A nanobody against a ClpS domain, one mutant at a time

Our target was the ClpS core domain of a protein from the Cyanobacteriota/Melainabacteria group. ClpS proteins are adaptors that deliver substrates to Clp proteases.

The target sequence: MSQEILEKTPDSAETKPYPNYRVLLLSDNHNTFEHIETCLTKHVPGMSRDKAHQLALKVRNDGVAVVWVGPKEVAEMYYELLKSEGLTVTIEPDI

The starting nanobody: EVQLVESGGGVVQPGGSLRLSCVASRIDVSGHTMAWYRQTPGNQRDWLATILVSGLTNYADSVKGRFTVSRDNAKNTVYLQMNSLRPEDTALYYCRDINDDYWGQGTLVTVSS

Here is the predicted structure of the unmutated complex.
Amino acid sequence: MSQEILEKTPDSAETKPYPNYRVLLLSDNHNTFEHIETCLTKHVPGMSRDKAHQLALKVRNDGVAVVWVGPKEVAEMYYELLKSEGLTVTIEPDI
Amino acid sequence: EVQLVESGGGVVQPGGSLRLSCVASRIDVSGHTMAWYRQTPGNQRDWLATILVSGLTNYADSVKGRFTVSRDNAKNTVYLQMNSLRPEDTALYYCRDINDDYWGQGTLVTVSS
């Protein structure tokens, strides 16, 4: 399936093979900003400390932040890595 | 364009309950992350509760156990059930579409005896 299908409207989704997935970080009462920022910079490619700090603030301020978007299998990998660090995470289709 | 209209605010005694409604137009709330905030004079808006597309919810510590966010997709409406209200819950309450960063106009809740 072509990359063009990933850019089309839902009406052309008869065989939409590869929706992206969002890895979501959720607020909780047991992870410090320091731990969140360390885990994001360690595991998420291209994650600067400044960006990780802004995501931690977004989680506090909005209850949720998107920390990665991409193919399902890769999103599942980052989900498992971040979950293994004790972060409160989930994934869902980016539709 | 997108409109979010909050309602259900009013005056209530401490320990009372209110249910706020946020009716959306021009978006389907089922496909958006929606949230509630409140604001007192001279302060920034404080986040209270978020409901994800999946239906998963998350709450600020100050309201956890007392407030419940929910959604009725058939009515295109997001709710905030507020129980065990306290005088410090007095504020202007806002609904927000986090995906597109739209805000409602707010509905006033006053908790006083």

The site spanned strands carrying target Arg22, Leu24, Leu26, Val64, Val66 and Glu92, a helical stretch with Asn61 and Asp62, and loop residues including Ser27, Asn29 and Gly63. Numbering runs sequentially along each chain, without an antibody scheme. Every structure and binding effect here was computed, and none was measured in a laboratory.

At the start, binder Tyr37 hydrogen-bonded to target Asp62, Arg96 formed a salt bridge with it, and Trp47 and Thr50 bonded to its backbone. Trp47 also lay against target Asn61, Asp62 and Gly63, while binder Leu52 rested on target Leu24. Each mutant was compared with the parent sequence, meaning the best design up to that point.

We begin in CDR2 with Asn58Phe, which made predicted binding much weaker. The asparagine had hydrogen-bonded to the backbone of target Ser27 and Gly63. A phenyl ring cannot make those bonds and needs more room, which may explain the loss, although the mutant could not be placed reliably on the target.

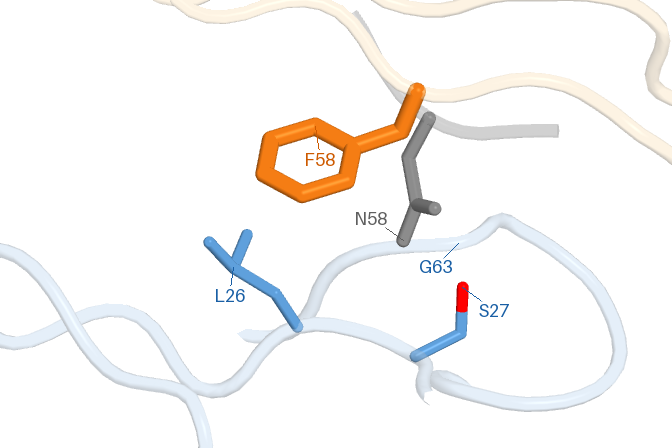
Asn58Phe near target Leu26, Ser27 and Gly63, with the old side chain gray, the new one orange and target residues blue. Here and below, any dashes link polar atoms that lie close in one sampled model; a bond that most other predictions lack is treated as absent in the text.

Thr50Gln and Arg96His together also gave much weaker predicted binding. Both original residues had held target Asp62. Glutamine is longer than threonine, and histidine is shorter than arginine and mostly uncharged, so either could have upset that grip. With no dependable pose, their effects could not be separated.

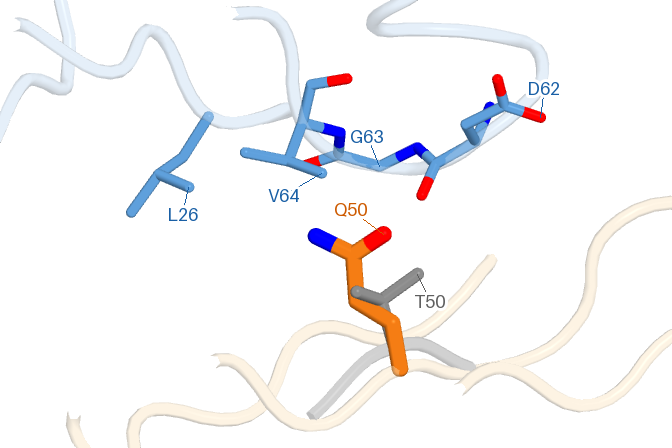
Thr50Gln, laid onto the earlier design's pose, with target Leu26, Asp62, Gly63 and Val64.

For Val53Tyr with Asn58His, predicted binding was again far weaker. Val53 had only grazed target Arg22 and Glu92, whereas Asn58 had made its backbone bonds. The binding mode became uncertain. A ring at 58 may have been the trouble once more, but the tyrosine could have contributed.

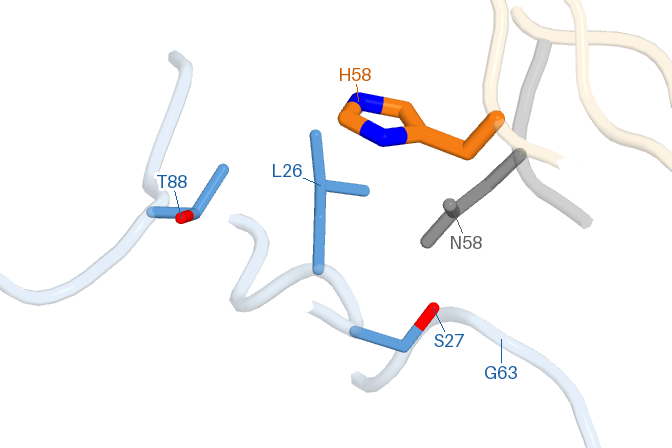
Asn58His with target Leu26, Ser27, Gly63 and Thr88.

Val53Pro on its own weakened predicted binding. Proline pressed against target Glu92, which valine had only brushed, so the contacts did not explain the result. Proline restricts the backbone and lacks an amide hydrogen, and either property might have suited this loop poorly.

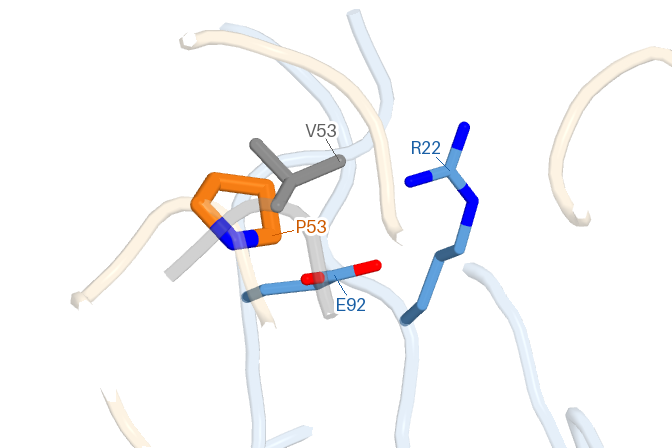
Val53Pro with target Arg22 and Glu92.

Predicted binding was weaker with Asn58Met. Methionine traded the asparagine's hydrogen bonds for packing against target Leu26 and Gly63. A long, flexible chain loses freedom when it settles onto a surface, and perhaps the new packing did not repay both costs.

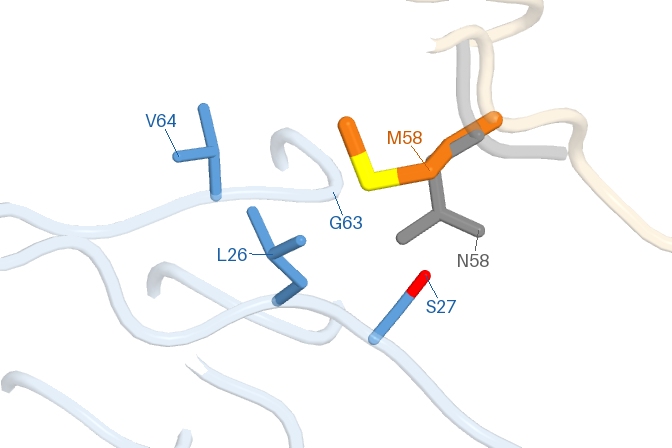
Asn58Met with target Leu26, Ser27, Gly63 and Val64.

In CDR3, Ile98Gly led to weaker predicted binding. Isoleucine had made only light contact with target Asp62, and glycine made no lasting contact. Elsewhere, binder Trp47 lost its packing on target Asn61, and Thr50 its bond to the Asp62 backbone. This suggested that a residue with little direct contact could still support its neighbours.

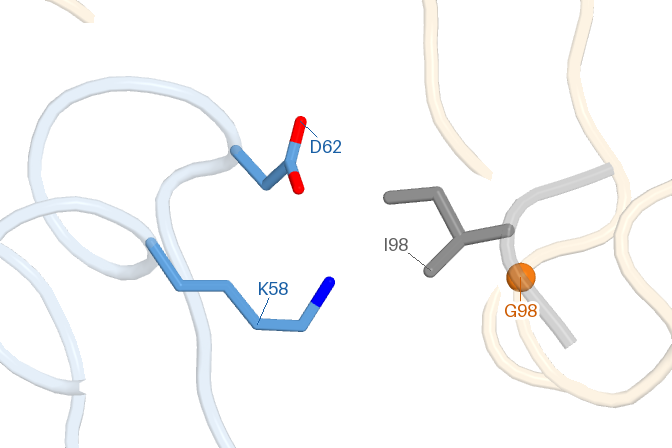
Ile98Gly with target Lys58 and Asp62.

Ile98Arg likewise weakened predicted binding. Arginine lay against target Asp62 and hydrogen-bonded to its backbone, but it brought a positive charge close to target Lys58. The same Trp47 and Thr50 contacts disappeared as with glycine. Repulsion may have added to the cost, but the shared losses pointed to a supporting role for isoleucine.

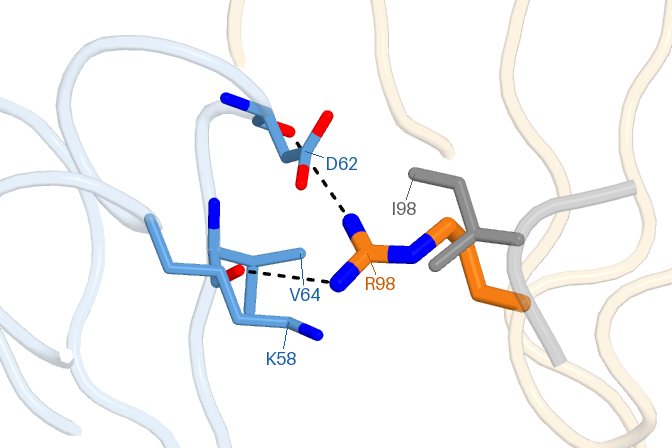
Ile98Arg with target Lys58, Asp62 and Val64.

The mutant combining Thr33Lys in CDR1 with Leu52Ile had weaker predicted binding. Thr33 had skimmed target Val64, and Leu52 had rested on target Leu24. A charge beside that nonpolar surface could have been costly, as could the altered branching at 52, but the pose was too uncertain to say.

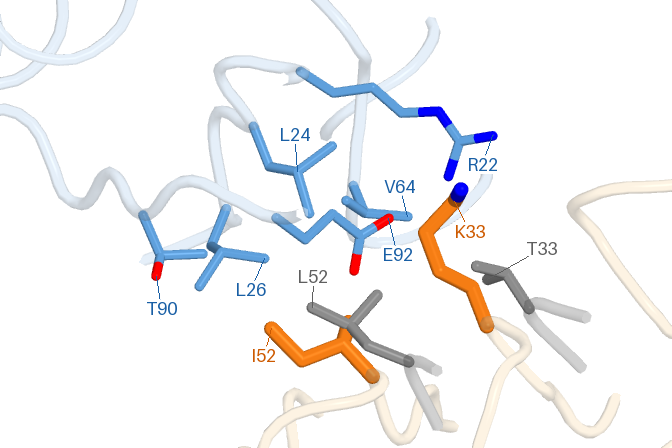
Thr33Lys and Leu52Ile with target Arg22, Leu24, Leu26, Val64, Thr90 and Glu92.

With Asn58Ile, predicted binding was stronger. Isoleucine gave up the backbone hydrogen bonds and packed against target Leu26 and Ser27. Since phenylalanine and methionine had both done worse than asparagine, being nonpolar was evidently not enough. A compact, branched side chain probably fitted with less crowding and less loss of freedom. This mutant became the parent sequence.

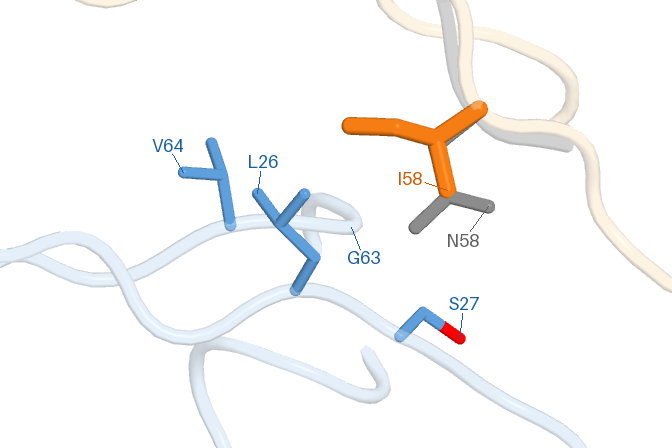
Asn58Ile with target Leu26, Ser27, Gly63 and Val64.

Thr33Ser left predicted binding about the same. Threonine had lightly touched target Val64 and Glu92, and serine kept no consistent contact. The missing methyl group had apparently contributed little, and the parent sequence kept its threonine.

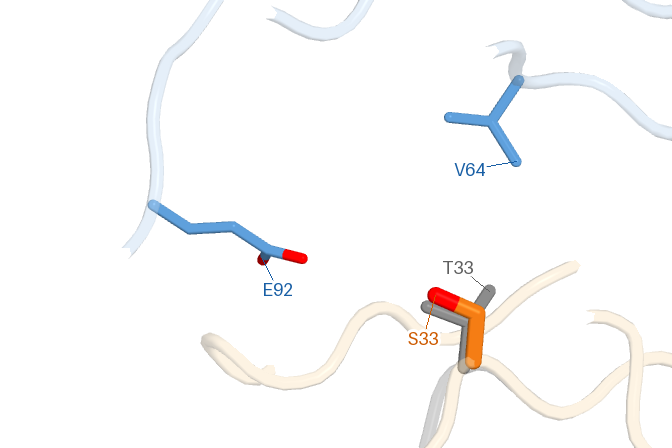
Thr33Ser with target Val64 and Glu92.

Pairing Ile58Leu with Asn99His made no real difference to predicted binding. Leucine stayed on target Leu26 but no longer packed against Ser27. Histidine lay against target Arg22 and Val66, where asparagine had merely grazed Arg22. Both changes may have been neutral, or a gain may have offset a loss. Neither was kept.

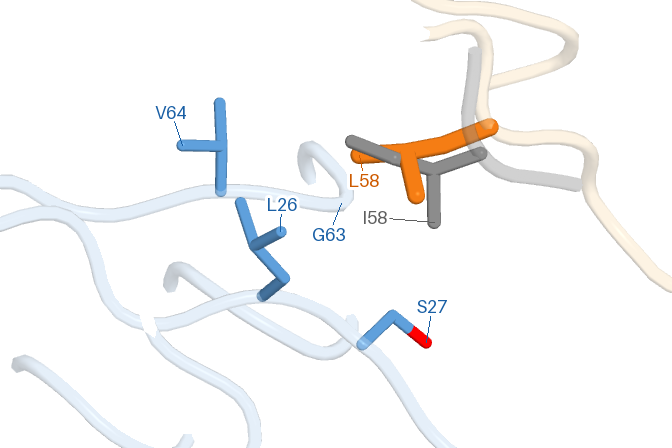
Ile58Leu with target Leu26, Ser27, Gly63 and Val64.

Predicted binding was essentially unchanged by Ser54Tyr. Serine had just reached target Glu92, while tyrosine lay against both Glu92 and Pro93. The added contact brought no clear benefit, possibly because it sat at the edge of the site, and serine stayed.

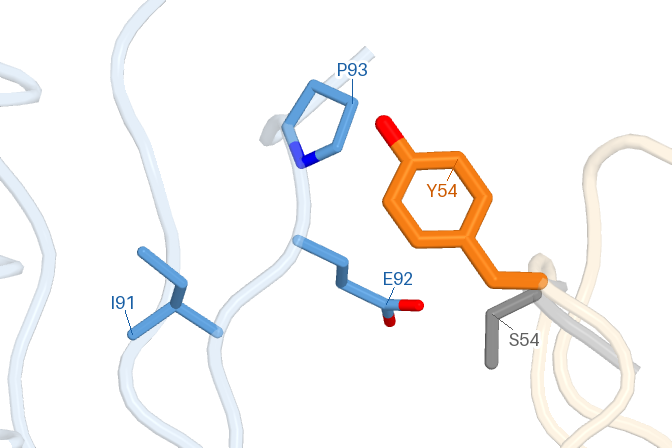
Ser54Tyr with target Ile91, Glu92 and Pro93.

Asn99Trp made predicted binding stronger. In place of a glancing contact with target Arg22, tryptophan spread across Arg22, Leu24, Val64, Ala65 and Val66, and hydrogen-bonded to Glu92. The indole probably suited this patch because it could cover nonpolar surface while offering its NH to a carboxylate. Binder Ile58 also gained packing on target Gly63, though Thr50 lost its bond to the Asp62 backbone. The parent sequence now carried Ile58 and Trp99.

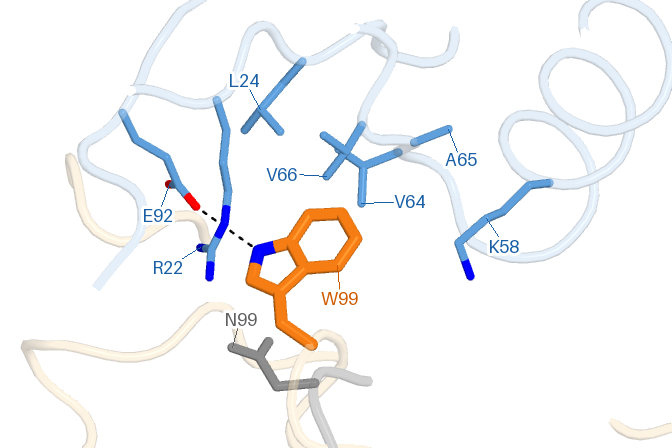
Asn99Trp with target Arg22, Leu24, Lys58, Val64, Ala65, Val66 and Glu92.

Leu52Met with Leu56Arg produced much weaker predicted binding. Leu52 had by then been touching both target Leu24 and Leu26, and methionine kept only Leu26. Arginine packed on Leu26, which Leu56 had scarcely reached, and binder Asp61 gained a hydrogen bond to target Asn29. Uncovering Leu24 and placing a charge by Leu26 were both plausible costs, but this mutant could not distinguish them.

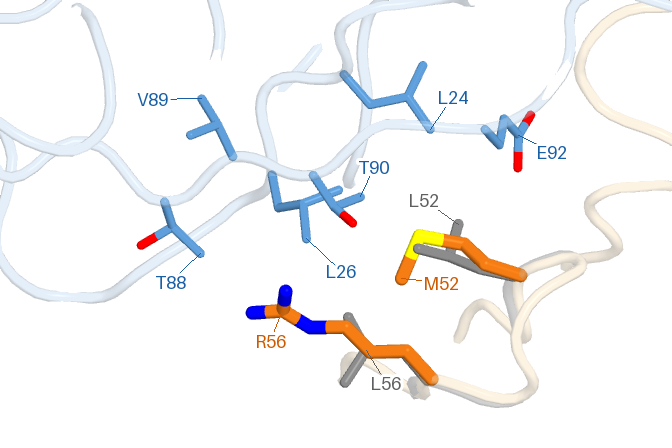
Leu52Met and Leu56Arg with target Leu24, Leu26, Thr88, Val89, Thr90 and Glu92.

When Thr33Ile and Trp99Leu were made together, predicted binding was stronger. Threonine had only brushed target Glu92, whereas isoleucine packed on target Leu24. Leucine at 99 kept target Arg22 and Val66 but gave up tryptophan's other contacts, including the bond to Glu92. Binder Val53 now lay against Glu92 and bonded to it through its own backbone. Thr50 regained its bond to the Asp62 backbone, while Ile58 lost its packing on Gly63. Two medium-sized side chains may have shared the surface better than one large ring covered it. Neither change could take the credit alone, and both entered the parent sequence.

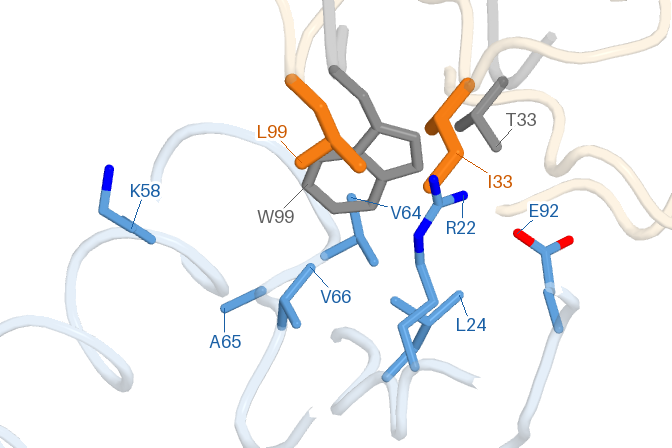
Thr33Ile and Trp99Leu with target Arg22, Leu24, Lys58, Val64, Ala65, Val66 and Glu92.

Ile33Val weakened predicted binding. One carbon shorter, valine no longer packed on target Leu24 and only skimmed Arg22, Val64 and Glu92. Binder Ile98 gained contact with target Val64, but Arg96 came close to the like charge of target Lys58. Isoleucine's reach to Leu24 therefore seemed to matter, which also fitted the indifference between threonine and serine, neither of which had packed there. Isoleucine stayed.

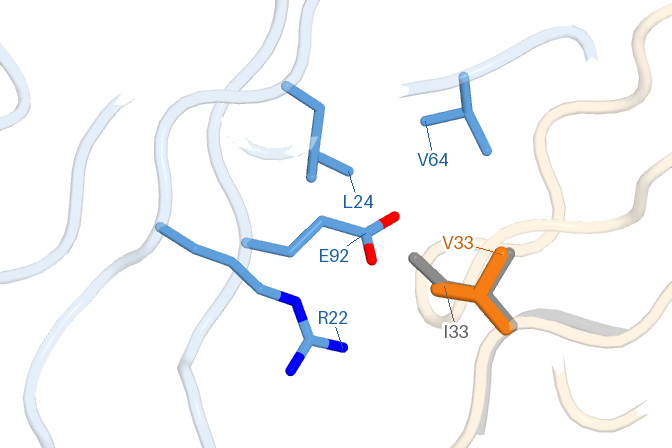
Ile33Val with target Arg22, Leu24, Val64 and Glu92.

The best design overall carried Thr33Ile, Asn58Ile and Asn99Leu. Its predicted binding was much stronger than that of the starting nanobody, and its interface was modelled with confidence.

Its sequence: EVQLVESGGGVVQPGGSLRLSCVASRIDVSGHIMAWYRQTPGNQRDWLATILVSGLTIYADSVKGRFTVSRDNAKNTVYLQMNSLRPEDTALYYCRDILDDYWGQGTLVTVSS

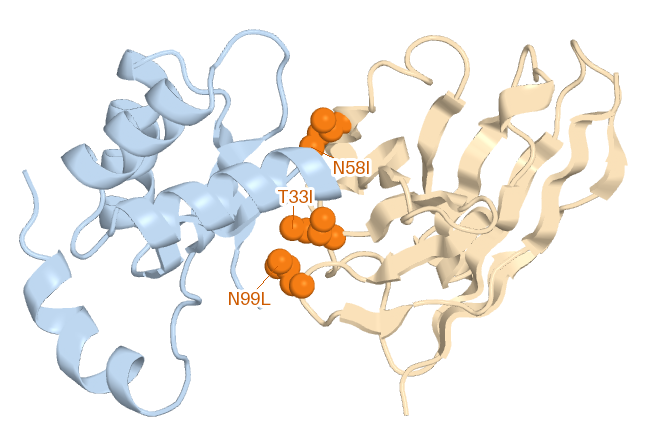
The whole final complex, with the target pale blue, the binder pale orange and side chains that differ from the start as orange spheres.

So what did this target want from a binder? The predictions favored keeping the polar grip on target Asp62, through binder Tyr37, Trp47, Thr50 and the positively charged Arg96, with Ile98 apparently supporting it. Beside that, they favored branched, nonpolar side chains over the strands: Ile33 on target Leu24, Leu52 on Leu24 and Leu26, Ile58 on Leu26, and Leu99 on Arg22 and Val66. Tryptophan also served at 99 while 33 was threonine. Backbone hydrogen bonds from binder Val53 and Ser54 to target Glu92, and a bond from binder Asp61 to target Asn29, completed the modelled interface.

The predictions disfavored phenylalanine or methionine at binder position 58, proline at 53, glycine or arginine at 98, and shortening Ile33 to valine. Replacing Thr50, Leu52 or Arg96 also fared poorly, though only paired changes tested them. Extra contact alone did not ensure stronger predicted binding, and the favored design covered the nonpolar surface with well-fitting side chains while keeping its hold on target Asp62.